Designing a nanobody against an archaeal molybdopterin synthase sulfur carrier subunit

The chemical problem at this site was to cover a helix and a neighboring strand on which glutamates lay among hydrophobic and small polar side chains. Burying carbon is generally favorable, but burying a carboxylate without a partner is costly. The target was the molybdopterin synthase sulfur carrier subunit from an unclassified Candidatus Bathyarchaeota archaeon, and the binder was a 118-residue nanobody. Nothing here was measured: every structure and every effect is a prediction.

Target sequence: MSKIKIKLLGTLKWAAGKEQQEIEAPESINVGELLESLAVNSSRMKSILGKNIIANSRPNMIILINEVEIGLLEGLNTDLLDGDTLTLIPTAHGG

Starting nanobody: QVQLQESGGGLVQAGGSLRLSCAASGSISSINYMGWYRQAPGKEREFVAAIALFGVLQYADSVKGRFTISRDNAKNTVYLQMNSLKPEDTAVYYCAVKLDDPDDTLYWGQGTQVTVSS

Structure prediction before any mutation:
Amino acid sequence: MSKIKIKLLGTLKWAAGKEQQEIEAPESINVGELLESLAVNSSRMKSILGKNIIANSRPNMIILINEVEIGLLEGLNTDLLDGDTLTLIPTAHGG
Amino acid sequence: QVQLQESGGGLVQAGGSLRLSCAASGSISSINYMGWYRQAPGKEREFVAAIALFGVLQYADSVKGRFTISRDNAKNTVYLQMNSLKPEDTAVYYCAVKLDDPDDTLYWGQGTQVTVSS
């Protein structure tokens, strides 16, 4: 099991009721899978993260692993390692 | 459609251990989330621990290192091993599940009382 810290900003902080949380996950988990699991955990998180995150290649947020945006890595397929920090920053679009 | 049966609650001295079980039955599709919540008298129901999609585990800060959640998929059963119990752990413990369906409905058990004496 890997320990992963999750930093939640903006509306995600409000939905979770805290700015940070730590979770345990299998060592093979990737970003997409973790986000889908978080969406299952609560209705408020699901409404922000969206259903079927793994099937959606363009989530409406900025996602960092250890301060590096996942677009510079392998996107949603980027593996998460023990001790990693995942930062989620919702993007607001005019609309 | 889903029936949840909790068991394993009771009275225990501080420092003791209990193991809670929650068995899911009925018309069950795949279970995406199995969790434990608790409610002490006069307080709101609070999250304790969960095992969710892809095997992700989450614990409330107040129970980390003392409680361990696990699952037996063949029996559709989730367990909560509670060690080093404290009087502040006294509550009614509720099992909750989410199925793999579009409703995203959280199904609740009846609750089991845990009382930790000092």

Residues are numbered sequentially, without an antibody numbering scheme. In the starting model, the binder's CDR2 loop made most of the contacts. Its Leu53 and Phe54 lay on the target helix, Val56 sat between helix and strand, and Leu57 and Gln58 followed the strand. Binder Tyr33 in CDR1 and Lys98 in CDR3 reached the helix's end. Each round introduced mutations into the template, meaning the best design up to that point.

1. A52Q, F54I and G55L together had a large predicted cost for complex formation. In the template, binder Ala52 had grazed target Ser37 and Asn41, Phe54 had rested on target Glu33 and Glu36, and Gly55 had skimmed the target around Pro26. The variant could not be placed reliably. Enlarging two small residues may have crowded CDR2, but no single mutation could be blamed.

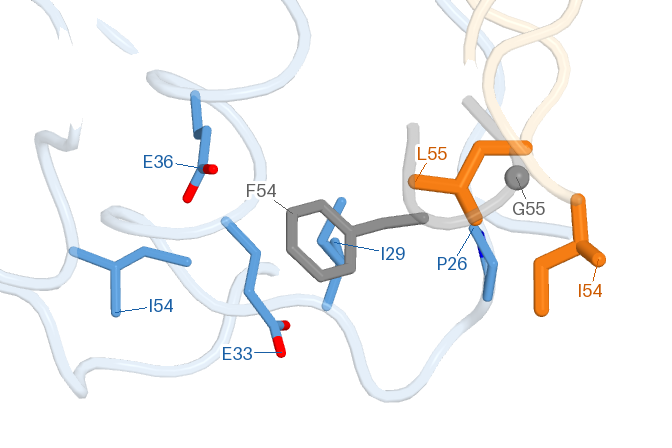
G55L and F54I laid onto the template's pose near target Pro26, Glu33 and Glu36, with old side chains gray, new ones orange and target residues blue. These views use one predicted model apiece and draw its polar contacts as dashes; the text follows the consensus of the predictions, so the two can differ.

2. According to the structural model, L57F greatly decreased binding. Binder Leu57 had leaned on target Met1 while its backbone hydrogen-bonded to that of target Glu24, as paired strands do. With phenylalanine, no dependable binding arrangement emerged. A rigid ring may have suited this edge poorly, although there were no new contacts to confirm it.

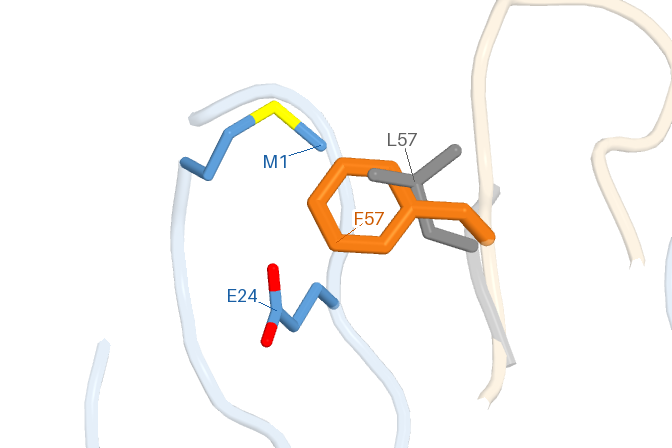
L57F laid onto the template's pose beside target Met1 and Glu24.

3. Introducing L53F sharply lowered the predicted affinity. Binder Leu53 had nestled against target Glu36, Ser37 and Val40, with a hydrogen bond from its backbone to Ser37. The variant's position on the target was uncertain. Since both side chains are hydrophobic, the likely problem was size or shape.

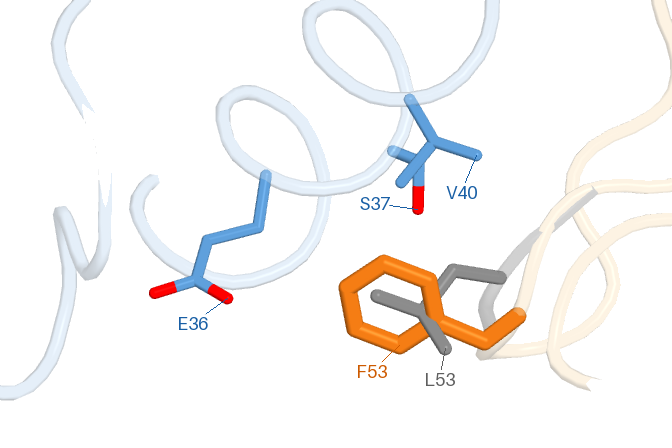
L53F beside target Glu36, Ser37 and Val40.

4. L57I brought a predicted gain in complex formation. Binder Ile57 kept both the contact with target Met1 and the backbone pairing with target Glu24. Elsewhere, binder Lys98, already bonded to the backbone of target Val40, now also reached that of Asn41. Isoleucine branches close to the backbone and favors extended conformations, so it may have steadied the paired segment, though the local contacts did not explain the gain. This variant became the template.

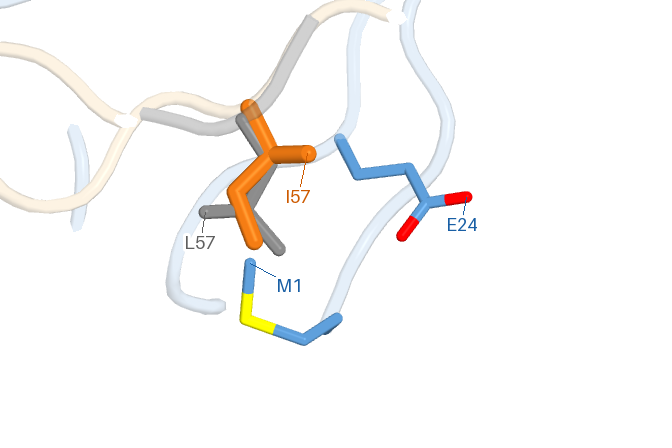
L57I beside target Met1 and Glu24.

5. In the model, L53Q weakened binding severely. Binder Gln53 retained the backbone hydrogen bond to target Ser37 but lost leucine's packing against target Glu36, Ser37 and Val40. Binder Lys98 also let go of target Asn41. Read alongside round 3, this suggested that the position needed a side chain both nonpolar and shaped like leucine.

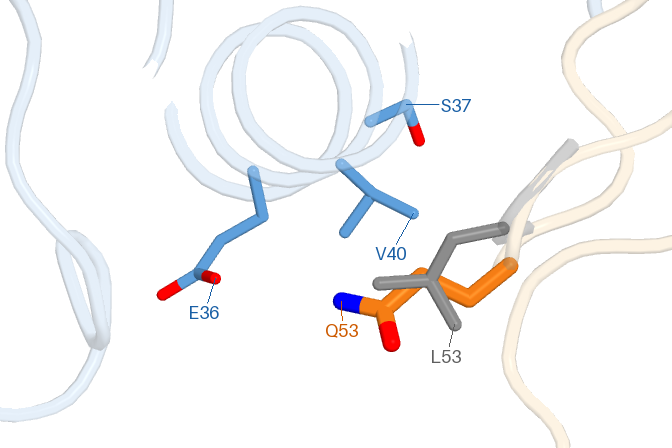
L53Q near target Glu36, Ser37 and Val40.

6. Introducing G55K, I57F and D104Q greatly reduced the computed affinity. Binder Lys55 settled against target Pro26, and Phe57 kept the backbone pairing while touching target Met1 and Glu24. In CDR3, binder Asp104 had hydrogen-bonded to target Ser43, whereas Gln104 lay against target Lys46. Phenylalanine at 57 was a suspect after round 2, but the lost hydrogen bond or the replaced glycine could also have mattered.

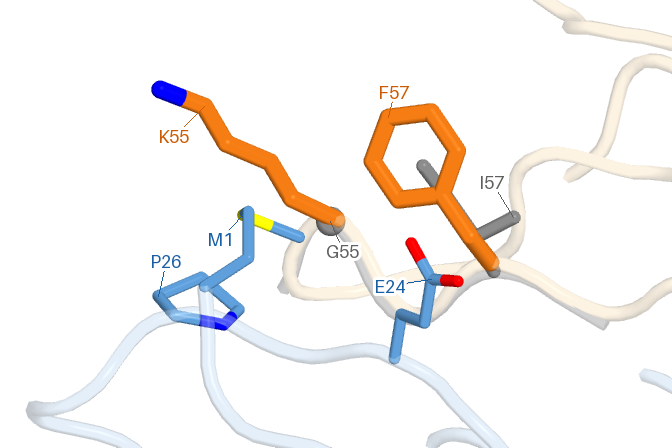
I57F and G55K beside target Met1, Glu24 and Pro26.

7. For F54G, I57T and K98R, the predicted consequence was a large loss. No credible complex was obtained. The mutations removed the binder's ring from target Glu33 and Glu36, put a smaller, more polar residue beside target Met1, and replaced the lysine bonded to the backbone of target Val40 and Asn41. Arginine preserves the charge but changes the donor geometry, so any of the three might have contributed.

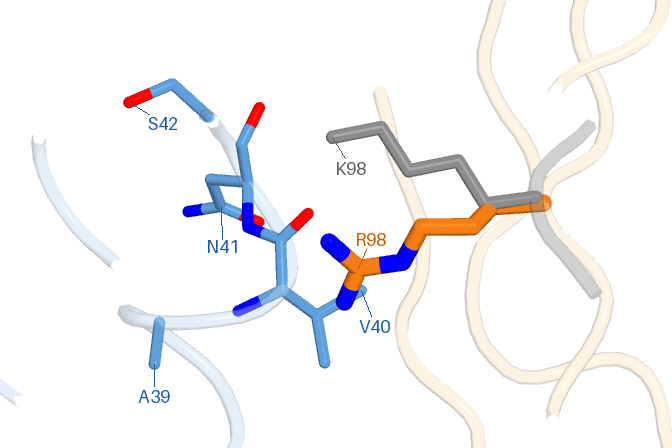
K98R laid onto the template's pose near target Val40 and Asn41.

8. The model indicated that Y33H, F54Y and G55Y decreased binding. Binder Tyr54 preserved the ring's contacts and added a hydrogen bond to target Glu36, Tyr55 met target Pro26, and binder Asp61 gained a salt bridge with target Lys18. However, binder His33 only brushed target Asn41, where tyrosine had covered both Val40 and Asn41. That loss, or the bulk at 55, may have outweighed the new polar contacts.

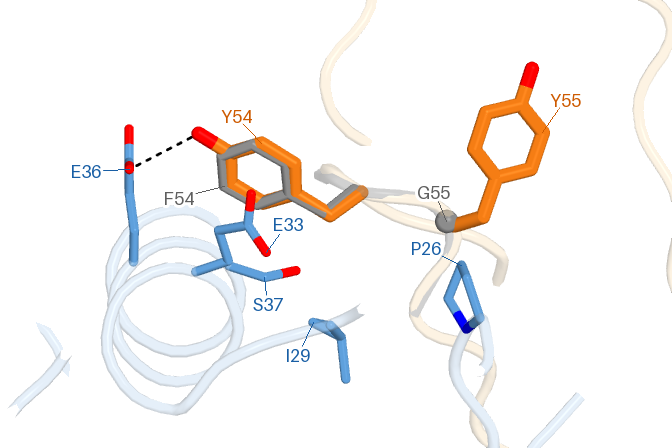
F54Y and G55Y near target Pro26, Glu33 and Glu36.

9. Introducing S29G, A52L and F54H increased the predicted affinity. Binder Leu52 sat against target Ser37, which alanine had hardly reached. Binder His54 stayed on target Glu33 and Glu36 and hydrogen-bonded to Glu36, plausibly because imidazole offers both a flat face and a donor for a carboxylate. Binder position 29 stayed clear of the target. Binder Tyr33 gave up its packing with target Asn41, as did Leu53 with target Ser37. The credit could not be divided, and all three mutations entered the template.

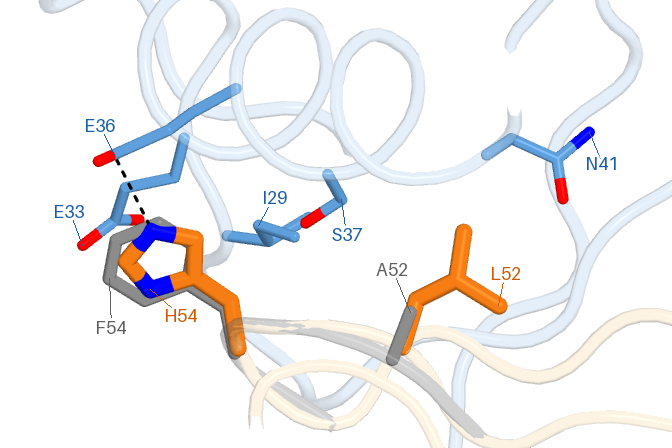
F54H and A52L beside target Glu33, Glu36, Ser37 and Asn41.

10. H54G, I57L and L99V produced a large loss in modelled complex formation. Binder Gly54 made only glancing contact with target Pro26 and Ser37, leaving both helix glutamates without the ring. Binder Leu57 kept the strand pairing, position 99 had no lasting contact before or after, and Tyr33 slipped off target Val40. Losing the histidine was the most visible damage, but the round also reversed the earlier gain at 57.

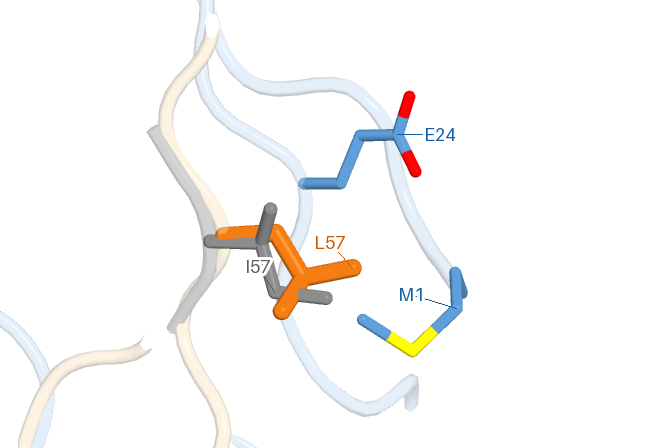
I57L beside target Met1 and Glu24.

11. According to the model, Q58G greatly decreased binding. Binder Gln58 had hydrogen-bonded to target Gln21 and lain against Ile23, and glycine did neither. Binder Tyr33 lost target Val40, and Lys98 lost its bond to target Asn41, which suggested that the glutamine helped position the wider interface. A salt bridge between binder Asp61 and target Lys18 appeared but did not compensate.

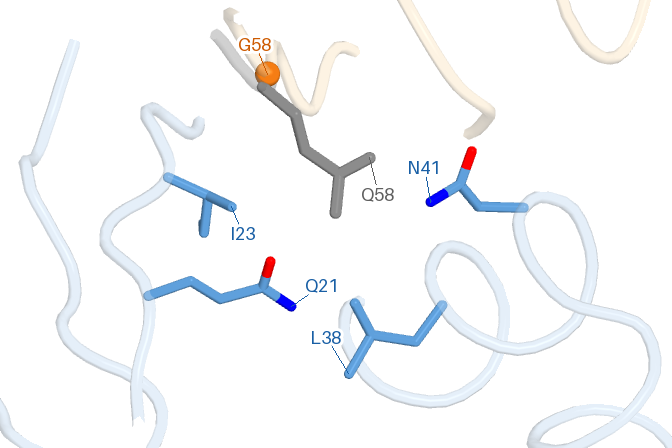
Q58G near target Gln21, Ile23 and Asn41.

12. Introducing H54R lowered the expected affinity. Binder Arg54 formed salt bridges with target Glu33 and Glu36, and Leu53 regained its packing with target Ser37, but histidine's close fit against Glu36 was gone. Exposed salt bridges often yield little once the costs of shedding water and ordering a long side chain are paid. A compact ring apparently served these glutamates better than a complementary charge.

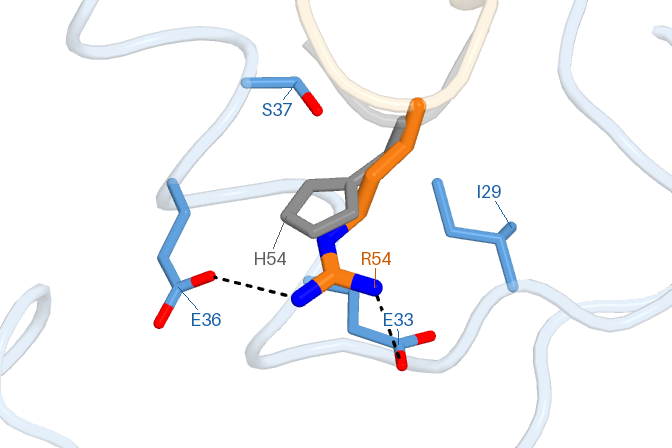
H54R beside target Glu33 and Glu36.

13. The computed effect of Y33S on complex formation was a loss. Binder Tyr33 had covered target Val40, whereas serine only just reached target Asn41. Binder Gln58 also lost contact with target Ile23. As with histidine in round 8, the smaller residue probably left too much of the valine's hydrophobic surface uncovered.

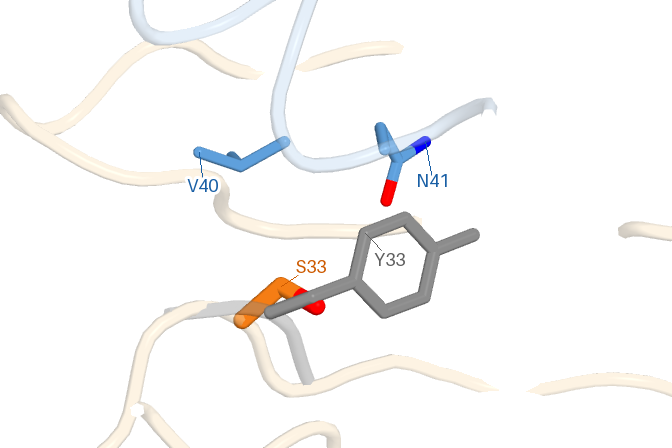
Y33S near target Val40 and Asn41.

14. In the structural model, I57R left binding essentially unaffected. Binder Arg57 kept the contact with target Met1 and the backbone bond to target Glu24, without forming a salt bridge. Elsewhere, binder Leu53 traded target Glu36 for Ser37, Asp104 met target Ser42, and Gln58 left target Ile23. Arginine's flexible carbon chain may have stood in for isoleucine, so branching was not essential. The template kept Ile57.

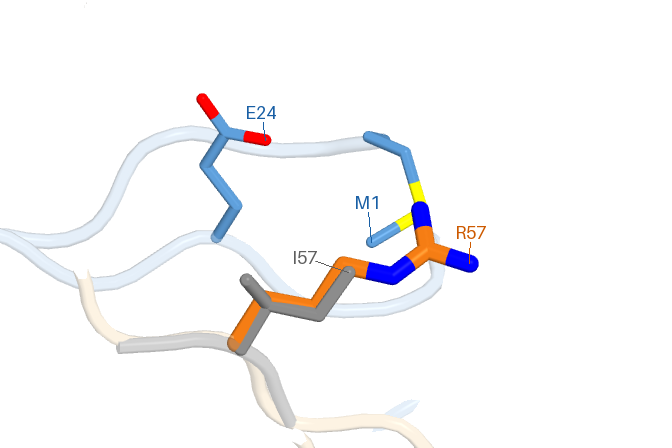
I57R beside target Met1 and Glu24.

15. Introducing L52H, L53F and Q58T drastically reduced the predicted affinity. The model found no trustworthy placement for this variant. Both binder leucines on the helix around target Ser37 had been replaced by rings, and threonine was probably too short to reach target Gln21 as Gln58 had. L53F had been damaging alone in round 3, so it may have sufficed here.

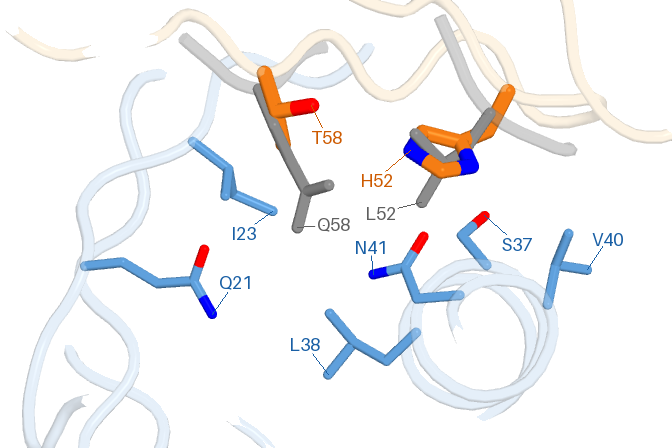
L52H and Q58T near target Gln21, Ile23 and Ser37.

16. L52H alone caused a large predicted loss in complex formation. Binder His52 hydrogen-bonded to the backbone of target Ser37 but no longer fitted against that residue as leucine had. A rigid, polar ring presumably cost more in fit and desolvation than the bond returned.

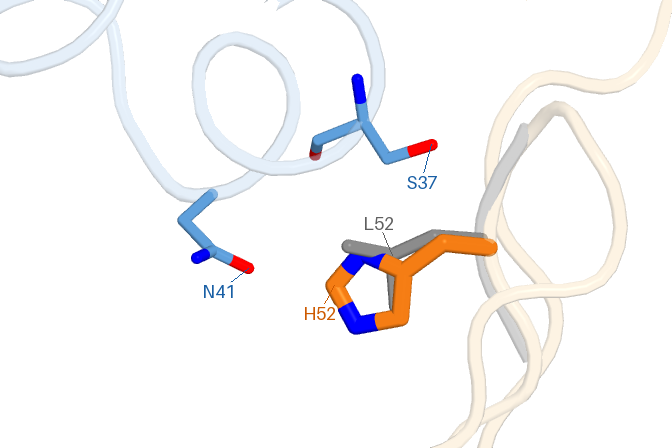
L52H beside target Ser37 and Asn41.

The best design overall was the template from round 9, carrying S29G, A52L, F54H and L57I. Its predicted binding was far better than that of the starting nanobody, and its interface was modelled with confidence.

Final nanobody: QVQLQESGGGLVQAGGSLRLSCAASGSIGSINYMGWYRQAPGKEREFVAAILLHGVIQYADSVKGRFTISRDNAKNTVYLQMNSLKPEDTAVYYCAVKLDDPDDTLYWGQGTQVTVSS

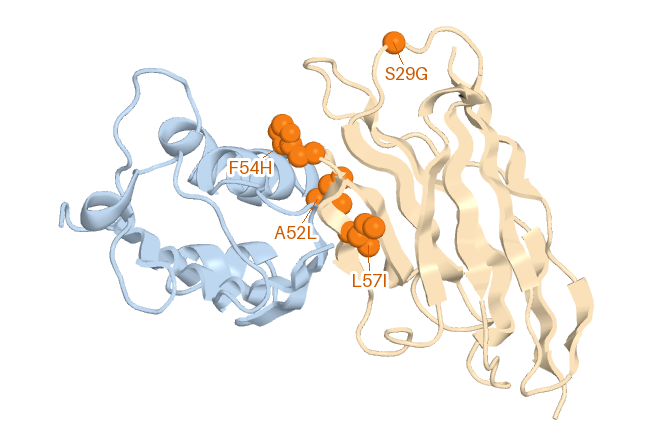
The final complex, with the target pale blue, the binder pale orange and side chains differing from the start as orange spheres.

The predictions favored a CDR2 loop fitted closely across the target's helix and strand. On the helix, they favored binder leucines at 52 and 53, against target Ser37 and Val40, and a ring at 54 over target Glu33 and Glu36, with hydrogen-bonding histidine in the best design. Binder Val56, never mutated, lay among target Ile23, Leu34 and Ser37. Along the strand, binder position 57 paired its backbone with target Glu24 and did well with isoleucine or arginine, while Gln58 supplied an amide for target Gln21. At the helix's end, the favored arrangement had binder Tyr33 covering target Val40 and Lys98 bonding to the target backbone.

The predictions argued against histidine at binder position 52, phenylalanine or glutamine at 53, arginine at 54, phenylalanine at 57, and truncating Tyr33 or Gln58. Replacing Gly55 or putting glycine at 54 also looked risky, although these were only tried in combination. Above all, the models did not reward new hydrogen bonds or salt bridges that came at the expense of close packing.